A lysine on a helical segment of the anti-sigma factor antagonist from Micromonosporaceae stood out in the site examined here, because the starting nanobody engaged it through both side-chain packing and backbone hydrogen bonding. All structures and binding outcomes described below were computed, and none was measured experimentally.

The target sequence was: MELLLSSEQGHDCTIVAVTGDLDLSTSHQLRRRLQTAIEEGARQVVVDLGGVGFMDSSALGMLVVTFKQLRNLGGRLCLAAPRGITRTVIEITAVDKAIDVYDTVAEAEASAAGR

The starting nanobody (VHH) sequence was: QVQLQESGGGLVQAGGSLRLSCAASGGTSSLVAMAWFRQAPGKAREFAAGILIIIGFTDYEDSVKGRFTISRDNAKNTMYLQMNSLKPEDTAVYYCAAMSRSGKPRIDEESSYDYWGKGTQVTVSS

Residues are numbered sequentially along each chain, without an antibody numbering scheme, and all mutations were in the binder. The target's lysine, Lys97, met Met99, Lys104 and Ile107 of the binder's CDR3. In CDR2, Leu52, Ile54, Ile55 and Phe57 covered a largely nonpolar target surface, while Asp59 formed a salt bridge with target Arg71.

Round 1 concerned I54V, F57S and T58G, which together were predicted to hurt binding. Binder Ile54 had rested against target Ile92 and Thr93, Phe57 against target Val64, Phe67, Lys68 and Ala98, and the Thr58 backbone had hydrogen-bonded to target Lys68. The variant could not be placed reliably. Lost nonpolar surface and a more flexible backbone were both possible causes, and the starting design remained the current lead.

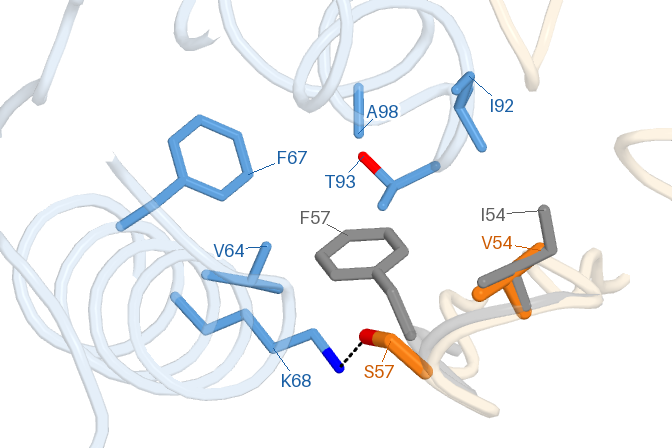
F57S and I54V are shown with old side chains in gray, new ones in orange, and target Val64, Phe67, Lys68, Ile92, Thr93 and Ala98 in blue. Dashes in these pictures mark polar contacts in a single prediction; the text goes by what most predictions agree on, which may be fewer bonds.

Per the model, R106K in round 2 probably left recognition of the target about the same. Lysine preserved the positive charge and the salt bridge to target Asp100, shifted a hydrogen bond from the target backbone at Ala98 to Asp96, and lay against target Lys97. The backbone of binder Gly103 also gained a hydrogen bond to Lys97. These rearrangements brought no evident advantage, and the mutation was not adopted in this round.

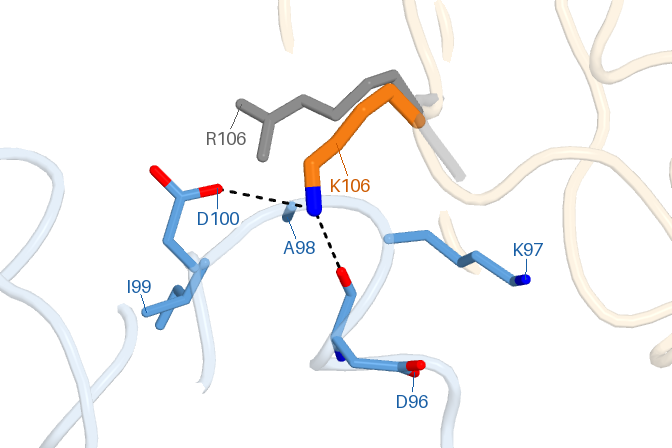
R106K is shown beside target residues Asp96 to Asp100.

With T58L and R101F in place in round 3, the binder was expected to bind the target far worse. Binder Arg101 had hydrogen-bonded to the backbone of target Ile92, which a phenyl ring cannot do, whereas Thr58 had reached target Lys68 through its main chain, which leucine retains. No dependable complex emerged to show which mutation mattered, and both were discarded.

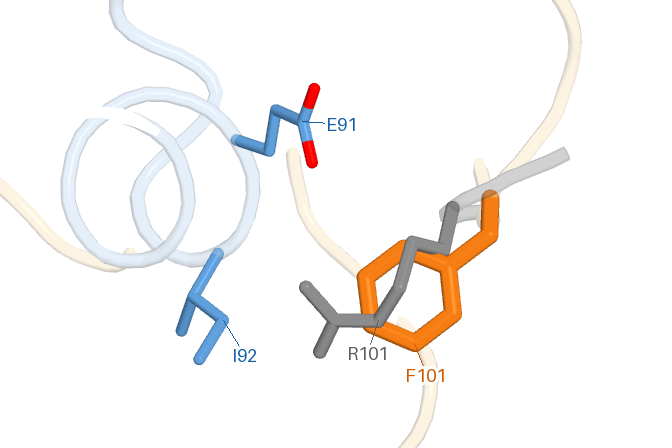
R101F is shown near target Glu91 and Ile92, with the variant superimposed on the earlier design's pose.

Round 4 turned to L52G, R101K and R106S, a combination predicted to hurt binding severely. Glycine removed the side chain that had touched target Ala94 and Val95, lysine shortened the reach toward the backbone of target Ile92, and serine removed the charge paired with target Asp100. The variant had no convincing binding mode, so these losses could not be weighed separately, and the current lead stood.

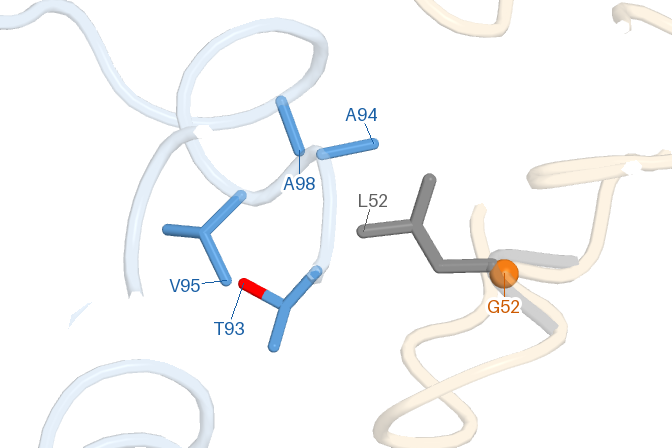
L52G is shown near target Thr93, Ala94, Val95 and Ala98, with the variant overlaid on the earlier design's pose.

According to the model, L52M and F57Y in round 5 probably impaired recognition greatly. Although both were conservative, the variant could not be positioned with confidence and was rejected. Methionine may have fitted target Ala94 and Val95 less well than branched leucine, or the tyrosine hydroxyl may have been poorly accommodated in the patch around target Val64 and Ala98.

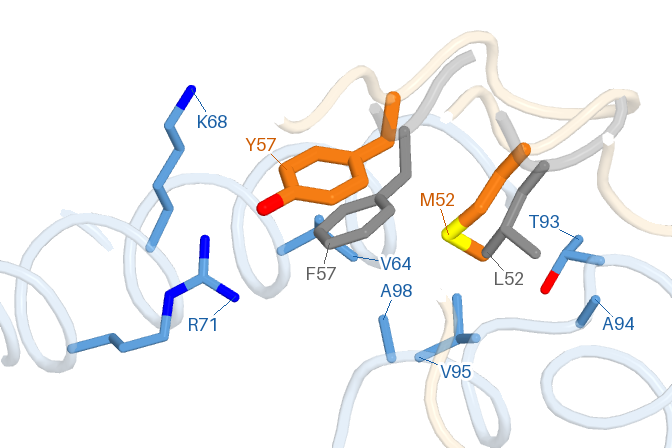
F57Y and L52M are shown with target Val64, Lys68, Arg71, Ala94, Val95 and Ala98.

Carrying I55V, P105A and R106K, the round 6 binder plausibly bound better, as modelled, and became the current lead. Binder Val55 kept isoleucine's contacts with target Thr93 and Val95, and Ala105, like the proline before it, only grazed target Lys97. Binder Lys106 behaved as in round 2, while the backbone of Gly103 replaced that of Lys104 in bonding to target Lys97. Since R106K alone had been neutral, the gain presumably required at least one of the other mutations.

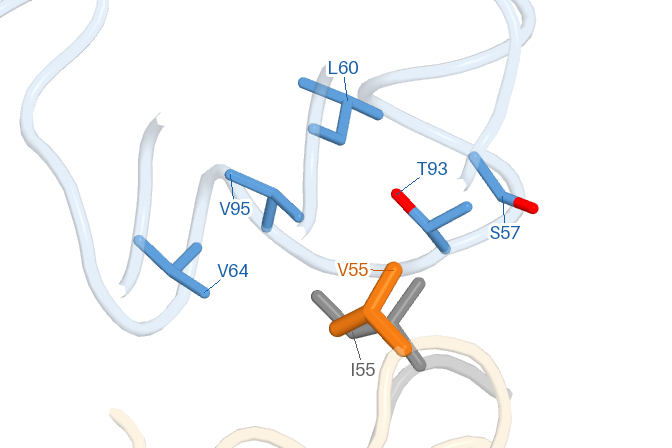
I55V is shown among target Ser57, Leu60, Val64, Thr93 and Val95.

Round 7 examined S102E and K106L, which were computed to hurt binding badly. Leucine could supply neither lysine's salt bridge to target Asp100 nor its hydrogen bond to the backbone of target Asp96. Glutamate added bulk and charge where serine had only brushed target Lys97. Either change might explain the absence of a reliable complex, and neither was kept.

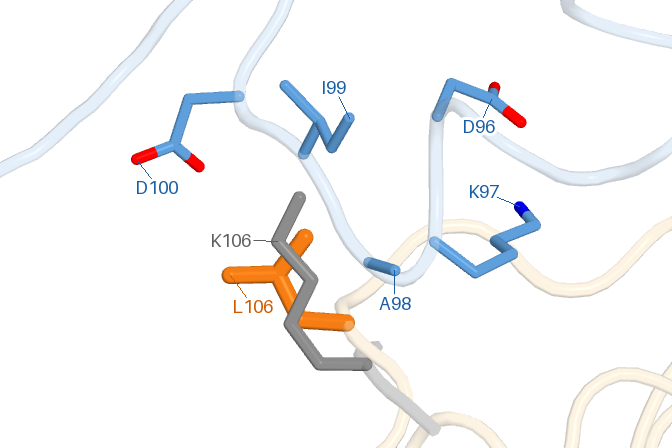
K106L is shown beside target residues Asp96 to Asp100.

Per the model, L52V and F57Q in round 8 probably impaired recognition severely. Valine shortened the side chain facing target Ala94, and glutamine put a polar amide where the ring had met target Val64, Phe67, Lys68 and Ala98. Poorer hydrophobic packing was a reasonable inference, although the variant's placement was too uncertain to confirm it. The current lead was retained.

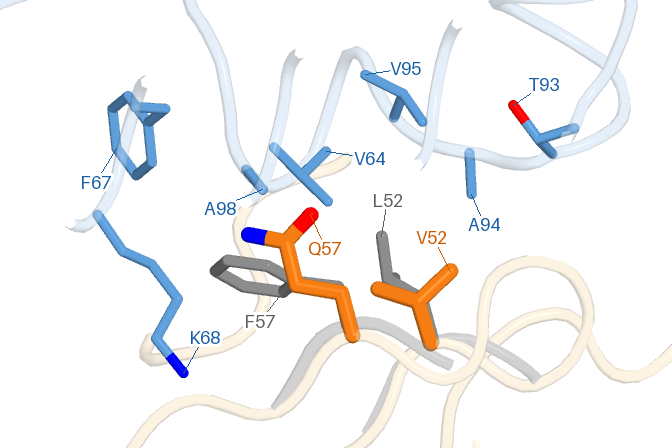
F57Q and L52V are shown near target Val64, Phe67, Lys68, Ala94 and Val95, with the variant superimposed on the earlier design's pose.

With D108S in place in round 9, the binder was predicted to bind better, and it became the current lead. Neither aspartate nor serine at this CDR3 position touched the target consistently, and binder Arg101 even lost its hydrogen bond to the backbone of target Ile92. The contacts did not explain the improvement.

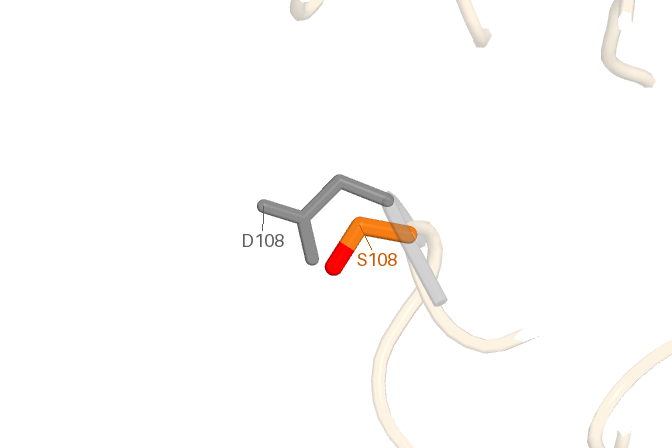
D108S is shown with no target residue close enough to be drawn.

Round 10 concerned L52N and G103S, which were predicted to hurt binding and were not retained. Binder Asn52 exchanged packing against target Ala94 and Val95 for a hydrogen bond to the backbone of target Thr93, while Ser103 kept the backbone bond to target Lys97. Binder Arg101 re-engaged target Ile92, but binder Ile54, Val55 and Phe57 lost contact with target Ile92, Val95 and Phe67, respectively. The new interactions apparently did not repay the looser packing across CDR2.

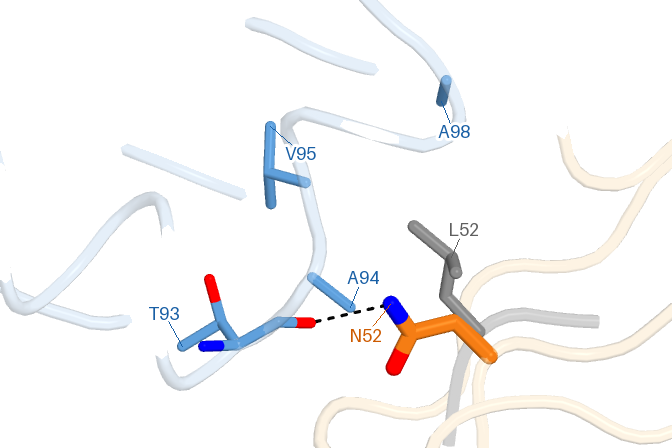
L52N is shown with target Thr93, Ala94, Val95 and Ala98.

In the model, A33N in round 11 probably impaired recognition, and it was set aside. This CDR1 position made no sustained target contact before or after, and binder Ile107 actually gained packing against target Lys97. The interface thus offered no explanation, though a larger polar residue might have disturbed the nanobody's own structure.

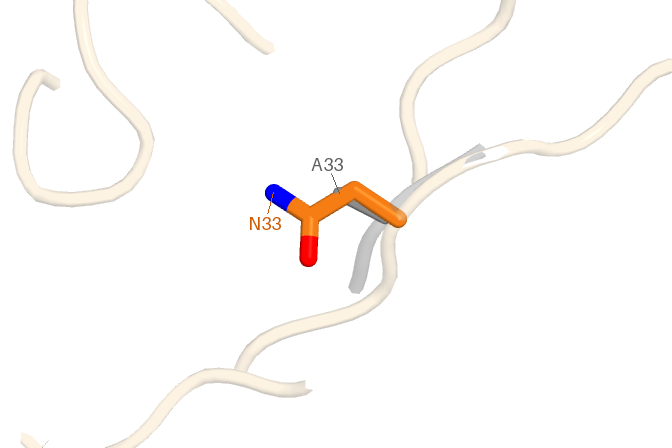
A33N is shown without target residues, none being near enough to draw.

Bearing I54Y, D59T and I107L, the round 12 binder was expected to bind far worse. Tyrosine introduced a bulky ring where isoleucine had fitted against target Ile92 and Thr93, and threonine removed the charge paired with target Arg71. Binder Ile107 had bonded to target Lys97 backbone to backbone, which leucine could in principle preserve. No trustworthy arrangement was found, and all three were dropped without a cause being isolated.

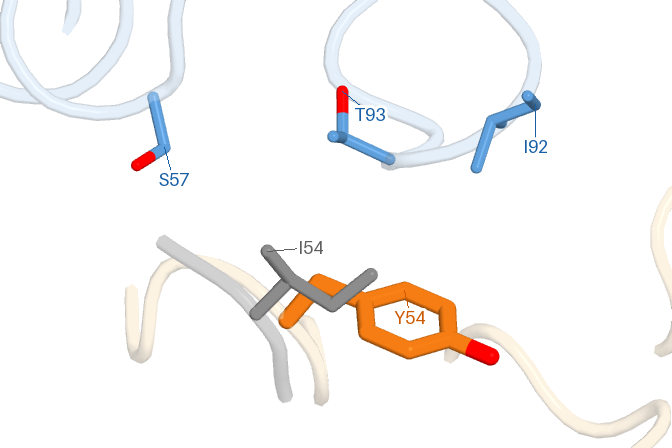
I54Y is shown beside target Ser57, Ile92 and Thr93.

Round 13 paired L52N with A105I, and the pair was computed to hurt binding severely. Asparagine again replaced the leucine lying against target Ala94 and Val95, while isoleucine enlarged a residue that had only skimmed target Lys97. Unlike in round 10, no credible complex formed, which suggested an additional cost of bulk at binder position 105. The current lead was unchanged.

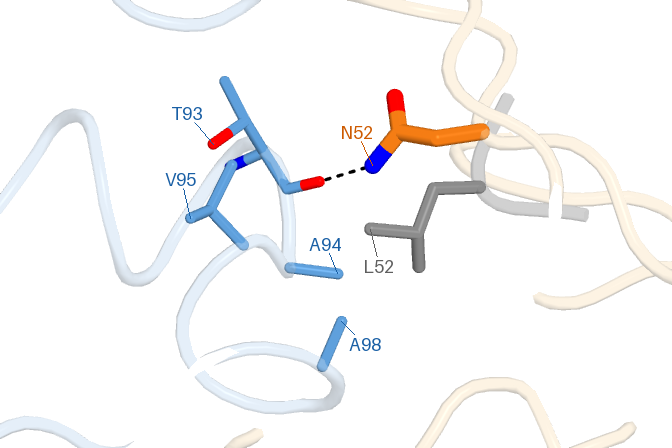
L52N is shown facing target Thr93, Ala94, Val95 and Ala98.

Per the model, L31I, A33N and R101S in round 14 probably impaired recognition, and the variant was rejected. Neither CDR1 position held a steady target contact, and Ser101 gave up arginine's marginal approach to target Glu91 and Ile92. Binder Ile107 again settled against target Lys97. Because A33N alone had been unfavorable, it could have accounted for the decline.

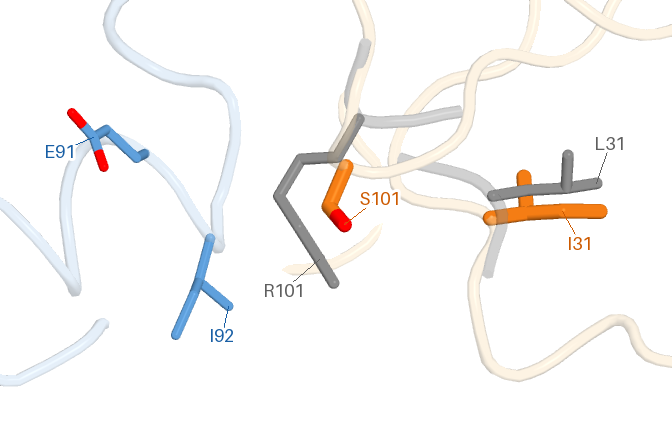
R101S and L31I are shown with target Glu91 and Ile92.

With M99A and R101S in place in round 15, the binder was predicted to bind far better and became the current lead. Binder Met99 had packed against target Lys97, and Arg101 had grazed target Glu91 and Ile92, whereas both replacements only brushed Lys97. The new packing arose elsewhere: binder Leu52 reached target Lys97, and Ser102 met target Glu91 and Ala94, although Gly103 lost its backbone bond to the lysine. Smaller side chains may have let the loops sit closer, but neither mutation could be credited alone.

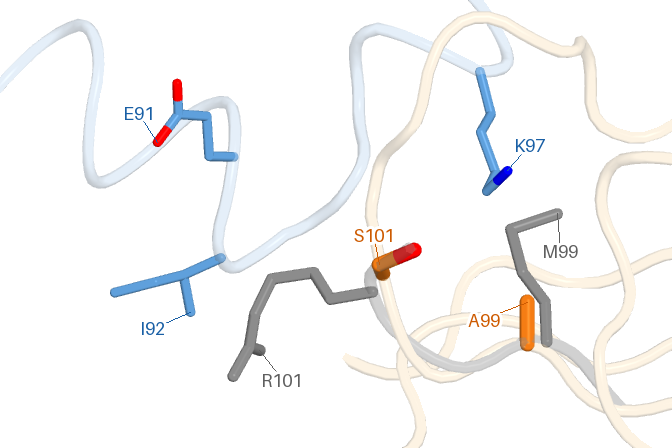
R101S and M99A are shown with target Glu91, Ile92 and Lys97.

Round 16 examined V55N, which was predicted to hurt binding greatly and was not kept. Valine had nestled against target Leu60, Thr93 and Val95, and the asparagine variant could not be placed reliably. Because the two residues are similar in size, and isoleucine had also been accommodated, the likely cost was burying a polar amide against a mostly hydrophobic surface.

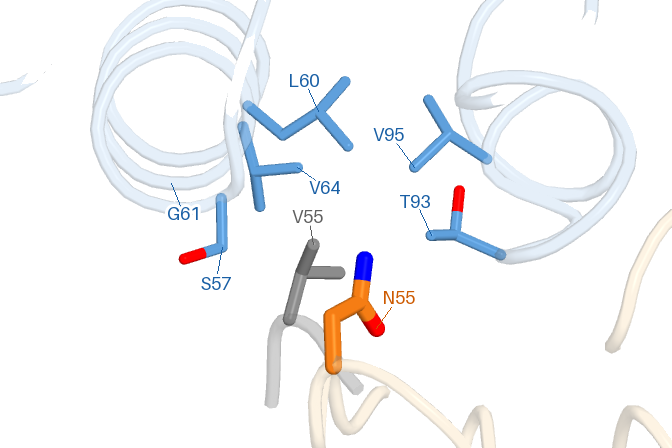
V55N is shown among target Ser57, Leu60, Gly61, Val64, Thr93 and Val95.

The best design overall was that of round 15, carrying I55V, M99A, R101S, P105A, R106K and D108S. Its interface was modelled with confidence, and its predicted binding was far better than that of the starting nanobody.

Its sequence was: QVQLQESGGGLVQAGGSLRLSCAASGGTSSLVAMAWFRQAPGKAREFAAGILIIVGFTDYEDSVKGRFTISRDNAKNTMYLQMNSLKPEDTAVYYCAAASSSGKAKISEESSYDYWGKGTQVTVSS

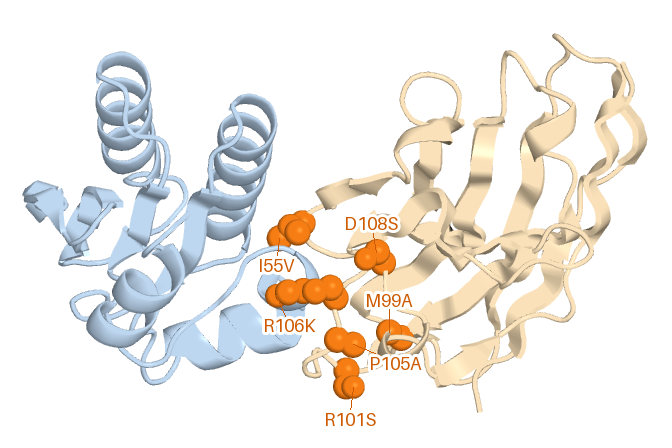
The final complex is shown with the target in pale blue, the binder in pale orange, and side chains that differ from the start as orange spheres.

Taken together, the predictions favored a hydrophobic CDR2: Leu52 against target Ala94 and Lys97, Ile54 against target Ile92 and Thr93, a branched aliphatic residue such as Val55 against target Leu60, Thr93 and Val95, and Phe57 against target Val64, Phe67, Lys68 and Ala98. Binder Val32 added packing at target Ala94. Polar contacts bordered this surface, with binder Thr58 bonding to target Lys68, an acidic residue at binder position 59 facing target Arg71, and a basic one at 106 facing target Asp100.

In CDR3, the predictions favored small residues at positions 99 and 101 in combination, and serine over aspartate at 108. In that setting, binder Ser102 lay against target Glu91 and Ala94, and target Lys97 was hydrogen-bonded by binder Ser112 and the backbones of Ala105 and Ile107. The clearest changes to avoid were asparagine at binder positions 55 and 33. Replacing binder Leu52, Ile54 or Phe57, or removing the charge at 59 or 106, was also disfavored, although that evidence came only from combined mutations.